# Minibinder variants against an IS5 family transposase

An arginine on a helix of the target, an IS5 family transposase from Cytophagales, lay at the centre of the binding site, met by both hydrophobic and acidic side chains of a 65-residue minibinder. All structures and outcomes described here were computed predictions, untested by experiment.

Target sequence: MRRHELTEREWKVVEPHTLGRLGTGRDNRLFVNAVLYRVRTGVAWRDLPERFGPWNTAARRFRRWAQAGVWEALFQAVQEPDYAWVLIDSTTAKAHKAAAGPKKSTPAAEALGRSRGGFCTKVHAVVDALGNGLHLVLTPGQAADSPQLPVLLAALPESPGAVVADKAYDTNAVLDTLAQQQAEAVIPPKATRLDQRGYDDNLYADRNKVERFFGRLKEARGFATRYEKTASSFLAVAHLLAALDWMR

Starting binder: ELERIRREQTAFFERELGGPEARSWRALLERDMRHPDFGSTSEGRAAYVAELEDDVRDVAERLRQ

The predicted pose of the binder on its target:
């Protein structure tokens, strides 16, 4: 069995989400395996092994399926969430020079934030009580974390019983959002708060599950470093990896 | 031949998807057509169009559901 290829079980889950199933002779399983090869190894599209067929076809199809929402739909379909509590954090991916090349949109519109070392992207995630991904949002790397908590929660089909996040998320807007949803805030108060609210220390200790989630995704070079020019394509990388993470 | 592809596929997108979806897929087609190696042969262009149309038909069917 080739190292980066879908198992038969994974393929059965992926196949219903593929496009062009009607009347074509193309091999969608081979294509998804080509995407996984690039995502896991970080090789340029043009350096794909010849067994995957023409690299330009794979690159164009990946972008097309990202626009069609295929990768996001796959990520949503594999989920069996535990909403007893959720955990929220973010991680940063530096952009490779290939991601910063010419394009019509602005860097910010593509979730690229300029720094002394070049561009970077911040990936915000909410994970379930078992540490599996529920929703992902991209921002430029310098964007604040706390405004994304309401965005992440609004994407969930159910209100969680509690929300675990570090003290960067201790804002009145976040606390008001959680109160409106009747979700317990498991968020340490910032040192500057007059009201040093108590919070569930045992549940907060569970926060490393979102760090572990990011750690698992970052084993793929194409997530640890952003090679995709558009936010849509980079988010598709994250969606594919998070979907496969559910299937582990 | 490129202008024919553009015209025919634009009409196809409007028929199958309509509205905002058709505009999005037209933009994607235009981006692909700007690549220097876009369908350097007649066979390559035909294969690209066939693949694109199959993907669009699947998307259109899913939108109707």
């Amino acid at each position: 069995m080739r190292r980066h290829e879908l198992t038969e079980r994974e393929w059965k889950v992926v196949e219903p989400h593929t496009l062009g199933r009607l009347g074509t002779g193309r091999d969608n399983r081979l294509f998804v395996n080509a995407v996984l090869y690039r995502v896991r190894t970080g090789v340029a599209w043009r350096d794909l092994p010849e067994r995957f067929g023409p690299w330009n076809t794979a690159a164009r199809r990946f972008r097309r399926w990202a626009q069609a929402g295929v990768w996001e739909a796959l990520f949503q379909a594999v989920q069996e969430p535990d909403y007893a509590w959720v955990l929220i954090d973010s991680t940063t991916a530096k952009a490779h020079k290939a991601a910063a090349g010419p394009k019509k949109s602005t860097p910010a519109a593509e979730a690229l934030g300029r720094s002394r070392g070049g561009f970077c992207t911040k990936v915000h995630a909410v994970v379930d009580a078992l540490g599996n991904g529920l929703h992902l949002v991209l921002t430029p790397g310098q964007a604040a974390d706390s405004p994304q908590l309401p965005v992440l929660l609004a994407a969930l089909p159910e209100s969680p019983g509690a929300v675990v996040a570090d003290k960067a998320y201790d804002t009145n807007a976040v606390l008001d959002t959680l109160a409106q949803q009747q979700a317990e805030a498991v968020i340490p108060p910032k040192a500057t708060r007059l009201d040093q609210r108590g919070y569930d220390d045992n549940l907060y200790a569970d926060r490393n599950k979102v760090e572990r989630f990011f750690g698992r995704l970052k084993e793929a070079r194409g997530f640890a470093t952003r090679y995709e020019k558009t936010a849509s394509s980079f988010l598709a990388v994250a969606h594919l990896l998070a979907a496969l993470d559910w299937m582990r | 031949e490129l202008e024919r592809i553009r015209r025919e596929q634009t009409a196809f997108f409007e028929r199958e998807l309509g509205g905002p979806e058709a505009r999005s897929w037209r933009a994607l087609l235009e981006r692909d057509m700007r690549h220097p190696d876009f369908g350097s042969t007649s066979e390559g262009r035909a294969a690209y169009v066939a693949e694109l149309e199959d993907d669009v038909r699947d998307v259109a069917e899913r939108l109707r559901q």

That arginine, Arg64, shared the site with the target's Arg26, Arg60, Arg61 and Arg63. The binder faced them with helix 2, helix 3 and the loop between. Each mutant carried one replacement in the incumbent, the best binder at that point, and was compared with it.

## Helix 3 at the target's Arg26 and Trp65

D55F replaced a helix 3 aspartate that formed salt bridges with the target's Arg26 and Arg64, hydrogen-bonded to Trp65 and rested against Leu19. In the model, the replacement appeared to impair binding severely. No reliable pose emerged, probably because a phenyl ring could neither balance the arginines' charge nor keep the hydrogen bond. The starting design was retained.

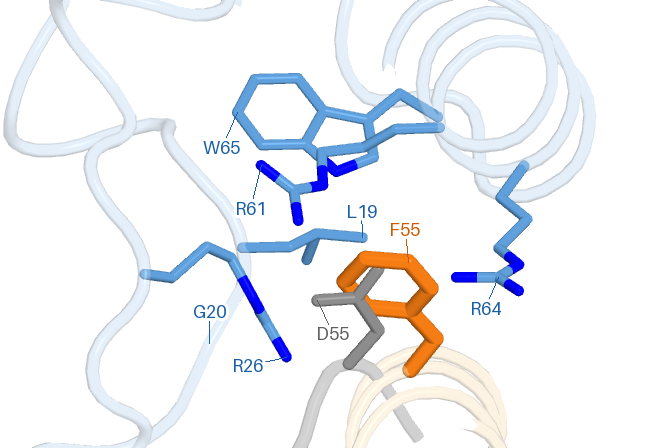
D55F, with the old side chain in gray, the new one in orange, and target residues Leu19, Gly20, Arg26, Arg61, Arg64 and Trp65 in blue. Dashes in these pictures mark polar contacts in a single prediction; the discussion ignores those that don't recur across predictions.

D55A cut the same salt-bridging aspartate back to a methyl group. This mutant was expected to bind far more weakly than the incumbent and was set aside. It too could not be placed with confidence. Since small and large side chains both failed, loss of the carboxylate was a likelier cause than crowding.

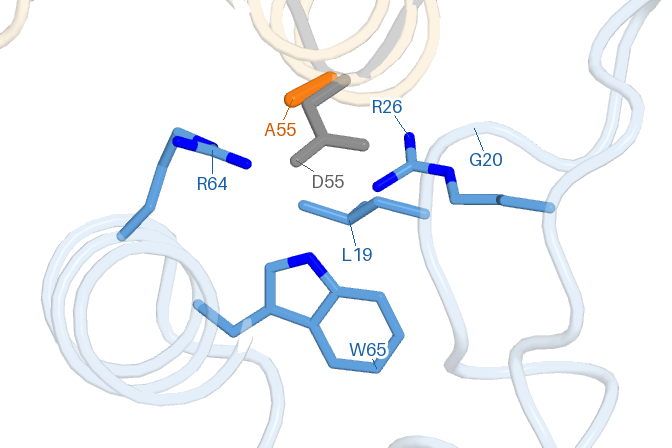
D55A laid onto the earlier design's pose, with target Leu19, Gly20, Arg26, Arg64 and Trp65.

## The loop and the helices flanking it

D37Y altered a loop aspartate that hydrogen-bonded to the target's Asn56. With tyrosine present, the binder's predicted hold stayed about the same, and the incumbent stood. The ring lay against target Trp55 instead, perhaps trading one modest contact for another.

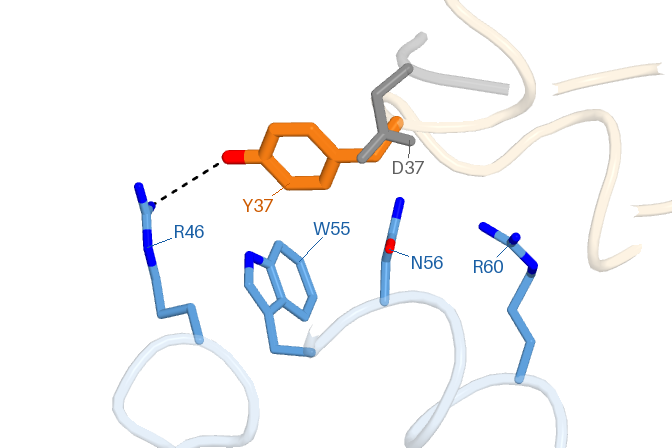
D37Y with target Arg46, Trp55, Asn56 and Arg60.

L28F enlarged a helix 2 leucine that sat against the target's Arg64 and Gln67. The replacement appeared to improve predicted binding greatly, and the mutant became the incumbent. Phe28 kept those partners and also reached target Arg63. Elsewhere, the binder's Ser24 gained a hydrogen bond to Gln67, its His35 met Arg63 and its Asp37 gained a backbone hydrogen bond to Arg60, while its Asp32 stopped touching Arg60. The broad ring probably covered the aliphatic stems of the arginines better than leucine had, settling its neighbours as well.

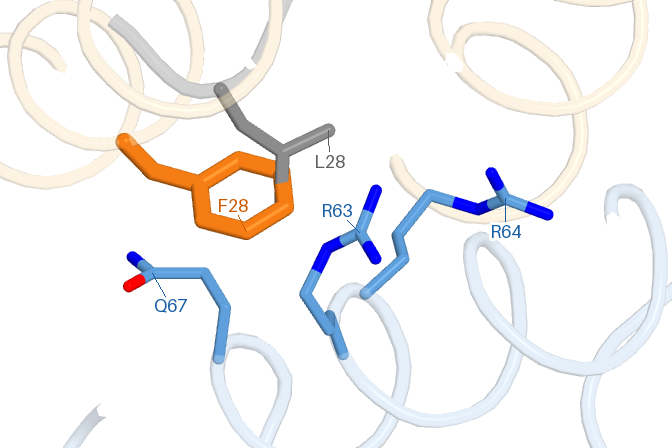
L28F with target Arg63, Arg64 and Gln67.

E51W, made with Phe28 in place, exchanged a helix 3 glutamate that formed salt bridges with the target's Arg26, Arg61 and Arg64. The mutant was expected to bind much more weakly and was dropped. No dependable pose was found, suggesting that a bulky, neutral indole could not stand in for an acid among clustered positive charges.

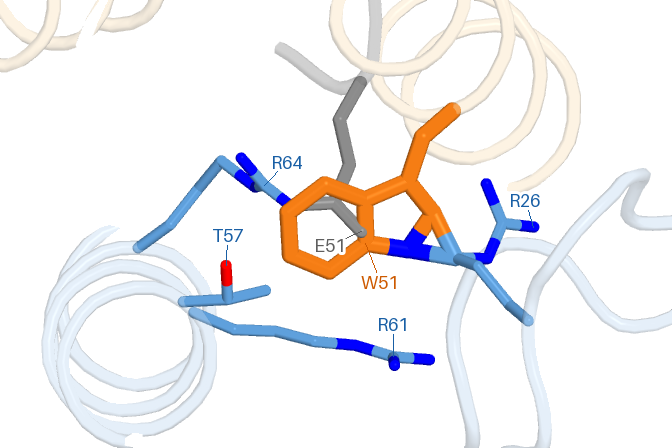
E51W with target Arg26, Thr57, Arg61 and Arg64.

D37L changed the loop aspartate, which now touched the target's Trp55 and Arg60, made a backbone hydrogen bond to Arg60 and formed a salt bridge with Arg63. With leucine there, the modelled hold was essentially unchanged, and aspartate was kept. Leu37 preserved the Trp55 contact and the backbone bond, but the salt bridge disappeared, as did a hydrogen bond from binder His35 to Arg63. Charge at position 37 seemed dispensable.

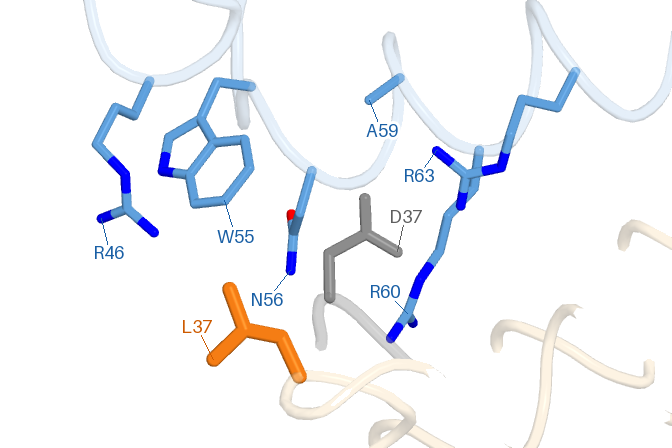
D37L with target Arg46, Trp55, Asn56, Ala59, Arg60 and Arg63.

## Helix 2 and the adjoining helix 1

F28K put lysine in place of the ring that covered the target's Arg63, Arg64 and Gln67. It appeared to impair computed binding sharply, so Phe28 stayed. The mutant had no trustworthy pose. Lysine presumably gave up the flat packing surface while bringing a positive charge close to the arginines.

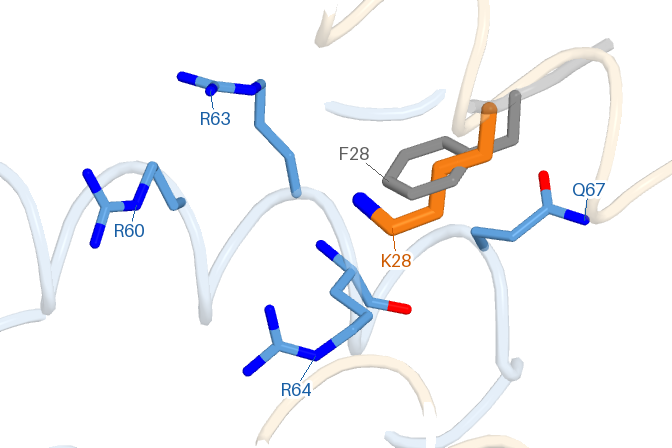
F28K laid onto the earlier design's pose, with target Arg60, Arg63, Arg64 and Gln67.

Q9F changed a helix 1 glutamine that had no consistent contact with the target. The mutant was expected to bind about as tightly as the incumbent and was not adopted. Phe9 likewise found no partner, which probably explained the result. Binder Asp37 lost its backbone bond to Arg60 and binder Glu51 its packing against Arg64, at no evident cost.

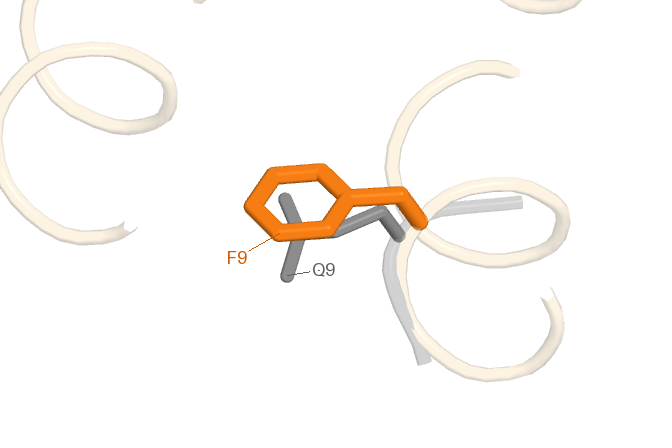
Q9F, with no target residue near enough to be drawn.

D32G removed a helix 2 side chain that formed a salt bridge with the target's Arg63. With glycine present, the predicted hold loosened greatly, and the incumbent remained. Gly32 made no lasting contact, binder Ser24 lost its hydrogen bond to Gln67, and binder Trp25 came away from Gln67 and Ala68. New hydrogen bonds from the binder's Asp37 and Asp54 to the target's Asn56 and Thr24, respectively, did not compensate. The missing charge, glycine's tendency to destabilize helices, or both could have been responsible.

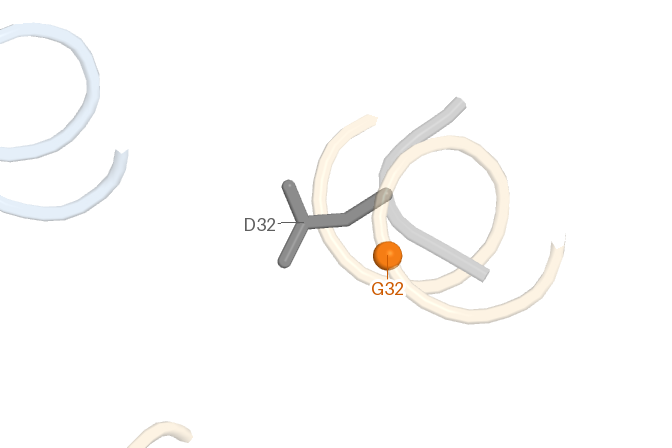
D32G, with the old binder laid onto the new pose and no target residue near enough to be drawn.

F28D substituted an acid for the ring lying across the target's Arg63, Arg64 and Gln67. It appeared to impair modelled binding heavily and was discarded. No reliable pose was obtained, although the charge complemented the arginines. With both lysine and aspartate disfavoured, this position seemed to call for a broad nonpolar surface.

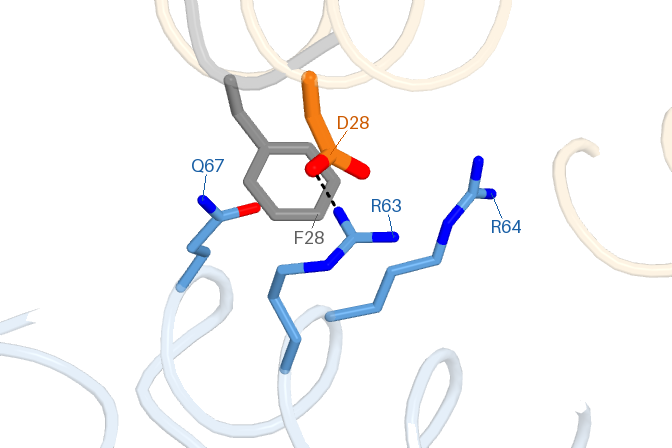
F28D with target Arg63, Arg64 and Gln67.

## Around the target's Arg64 and Arg60

L52Y replaced a helix 3 leucine that leaned on the target's Arg64. The mutant was expected to bind more weakly than the incumbent, so leucine was retained. Tyr52 still lay against Arg64, and the contacts did not explain the decline.

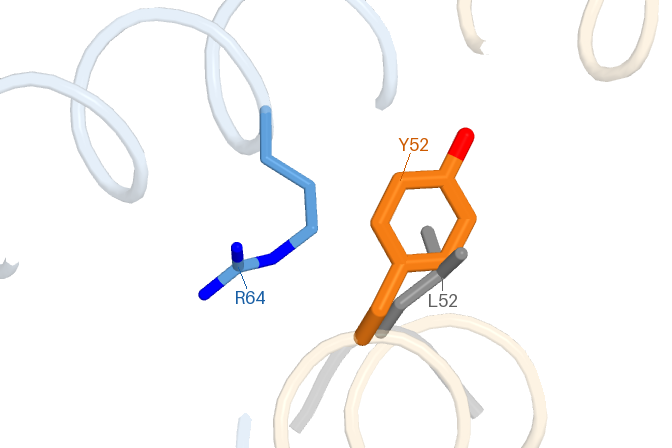
L52Y with target Arg64.

F38Y added a hydroxyl to a loop phenylalanine that only grazed the target's Arg60. With this replacement, the computed hold stayed much as it was, and the incumbent was unchanged. Tyr38 had no persistent target contact, consistent with a position that contributed little directly.

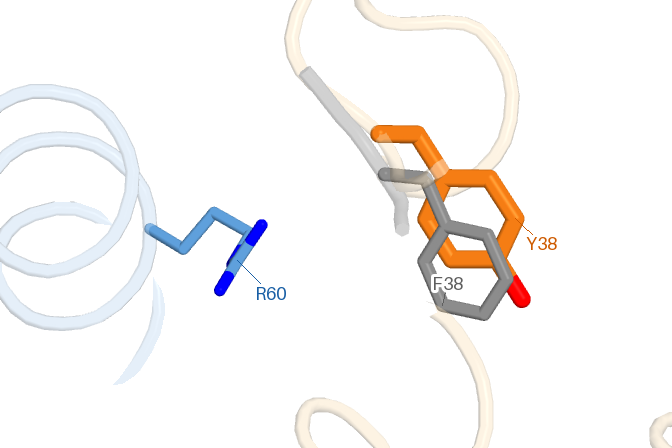
F38Y with target Arg60.

D37N neutralized the loop aspartate that engaged the target's Trp55, Arg60 and Arg63. It appeared to have little effect on predicted binding and was not carried forward. Asn37 touched Trp55 and hydrogen-bonded to Arg63, but its Arg60 contacts lapsed, as did the packing of binder Glu51 against Arg64. Like tyrosine and leucine, asparagine pointed to a tolerant position.

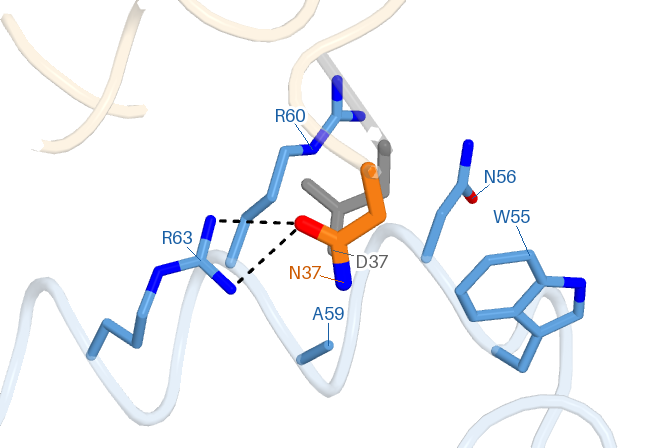
D37N with target Trp55, Asn56, Ala59, Arg60 and Arg63.

E51L placed a nonpolar side chain of similar size where glutamate had paired with the target's Arg26, Arg61 and Arg64. Far weaker binding was expected of this mutant, and Glu51 stayed. Leu51 merely brushed target Arg26, Thr57 and Arg64. Farther along the helix, binder Asp58 shifted its packing from target Leu19 to Gly20, and binder Arg57 approached the like-charged target Arg21. Together with the tryptophan result, this implicated the lost salt bridges more than bulk.

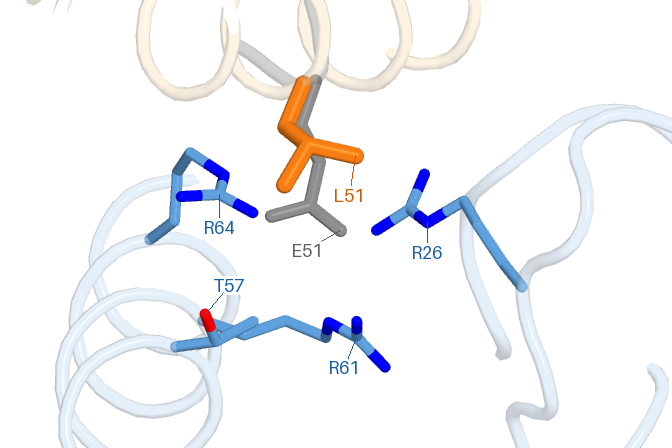
E51L with target Arg26, Thr57, Arg61 and Arg64.

## From the target's Gln67 to its arginine cluster

S24P replaced a helix 2 serine that hydrogen-bonded to the target's Gln67. With proline present, the modelled hold loosened markedly, and the mutant was rejected. Pro24 made no stable contact, the binder's His35 lost its contacts with Arg63, and its Asp37 left Trp55. Meanwhile binder Trp25 bonded to the backbone of target Arg64, and binder Leu29 came against that residue. Proline, which lacks a backbone amide hydrogen, may have distorted the helix and shifted its seating.

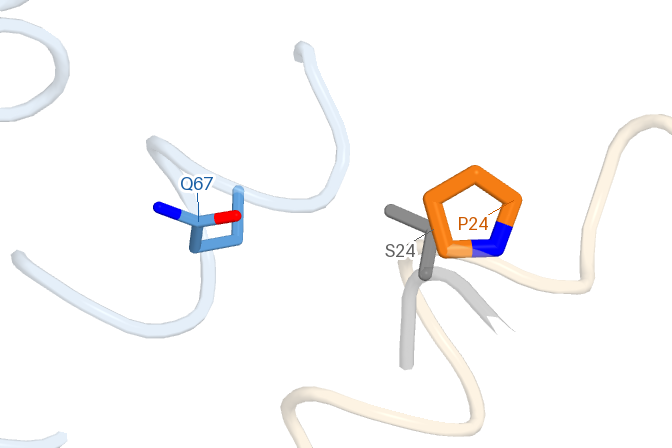
S24P with target Gln67.

G39P changed a loop glycine that lay only just in contact with the target's Arg60. It appeared to improve predicted binding, and the mutant, L28F+G39P, became the incumbent. Pro39 rested against Arg60, and binder Asp37 gained a salt bridge to the same arginine. The ring probably supplied packing surface while stiffening the loop in a suitable shape.

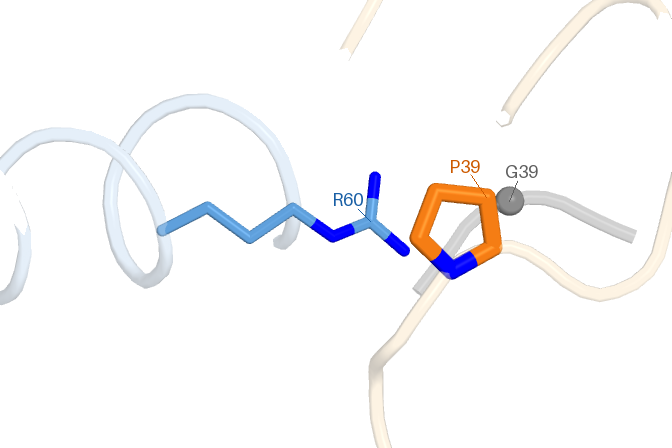
G39P with target Arg60.

S24A removed the hydroxyl from the serine that hydrogen-bonded to the target's Gln67. The mutant was expected to bind about as tightly as the new incumbent, which was kept. Ala24 made only glancing contact with Gln67. The hydrogen bond therefore seemed expendable, supporting a backbone explanation for the effect of proline here.

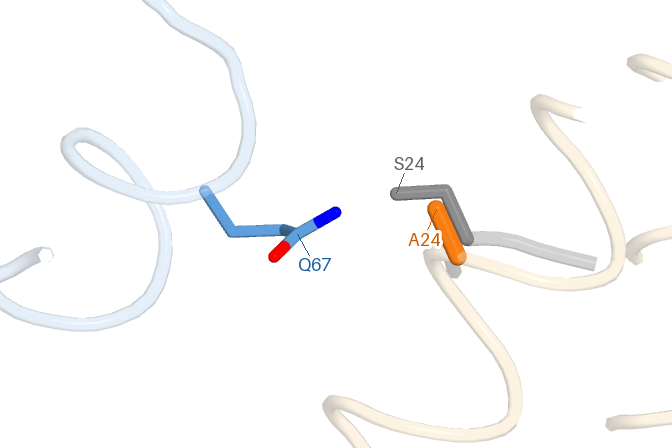
S24A with target Gln67.

E51K reversed the charge of the glutamate held among the target's Arg26, Arg61 and Arg64. With lysine present, the predicted hold loosened drastically, and the incumbent stood. The complex could not be modelled with confidence. Like tryptophan and leucine, lysine lacked the carboxylate, and it probably added repulsion too.

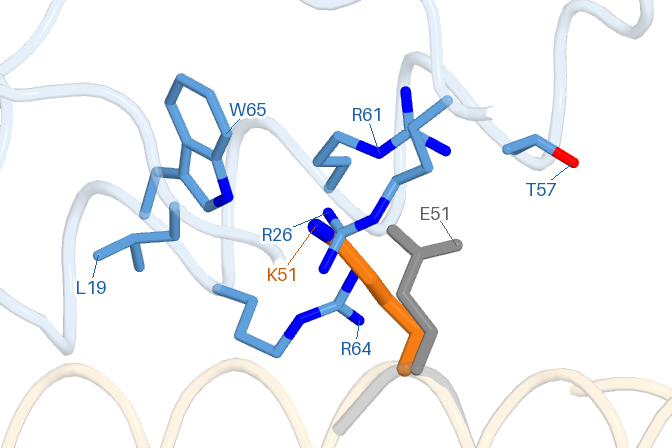
E51K laid onto the earlier design's pose, with target Leu19, Arg26, Thr57, Arg61, Arg64 and Trp65.

## The whole interface

The best design overall was L28F+G39P. It was predicted to bind far better than the starting design, and its interface was modelled with confidence.

Final binder: ELERIRREQTAFFERELGGPEARSWRAFLERDMRHPDFPSTSEGRAAYVAELEDDVRDVAERLRQ

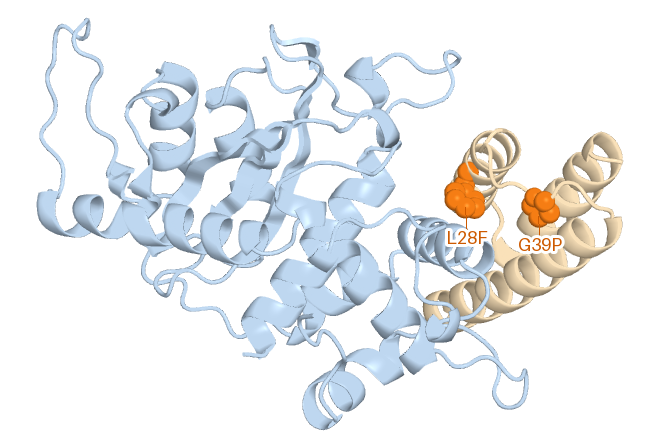
The final complex, with the target in pale blue, the binder in pale orange and the side chains that differ from the start as orange spheres.

The predictions favoured a binder that met the target's arginines in two ways, pairing acids with their charged tips and laying nonpolar groups along their sides. On helix 3, Glu51 and Asp55 supplied the acids around target Arg26 and Arg64, and every replacement tried at either was heavily penalized. Binder Asp32, opposite Arg63, was also worth keeping, although its charge was not separated from its support of the helix. For packing, the predictions preferred phenylalanine at binder position 28, proline over glycine at 39, and leucine over tyrosine at 52. The binder's Trp25 and Tyr48 added aromatic contacts and its Arg62 bonded to the target backbone, but these were never varied.

Binder positions 9, 37 and 38 tolerated the replacements tried, and position 24 accepted alanine. The predictions argued against neutral or basic residues in place of Glu51, nonpolar ones in place of Asp55, charge of either sign at position 28, and helix breakers at positions 24 and 32.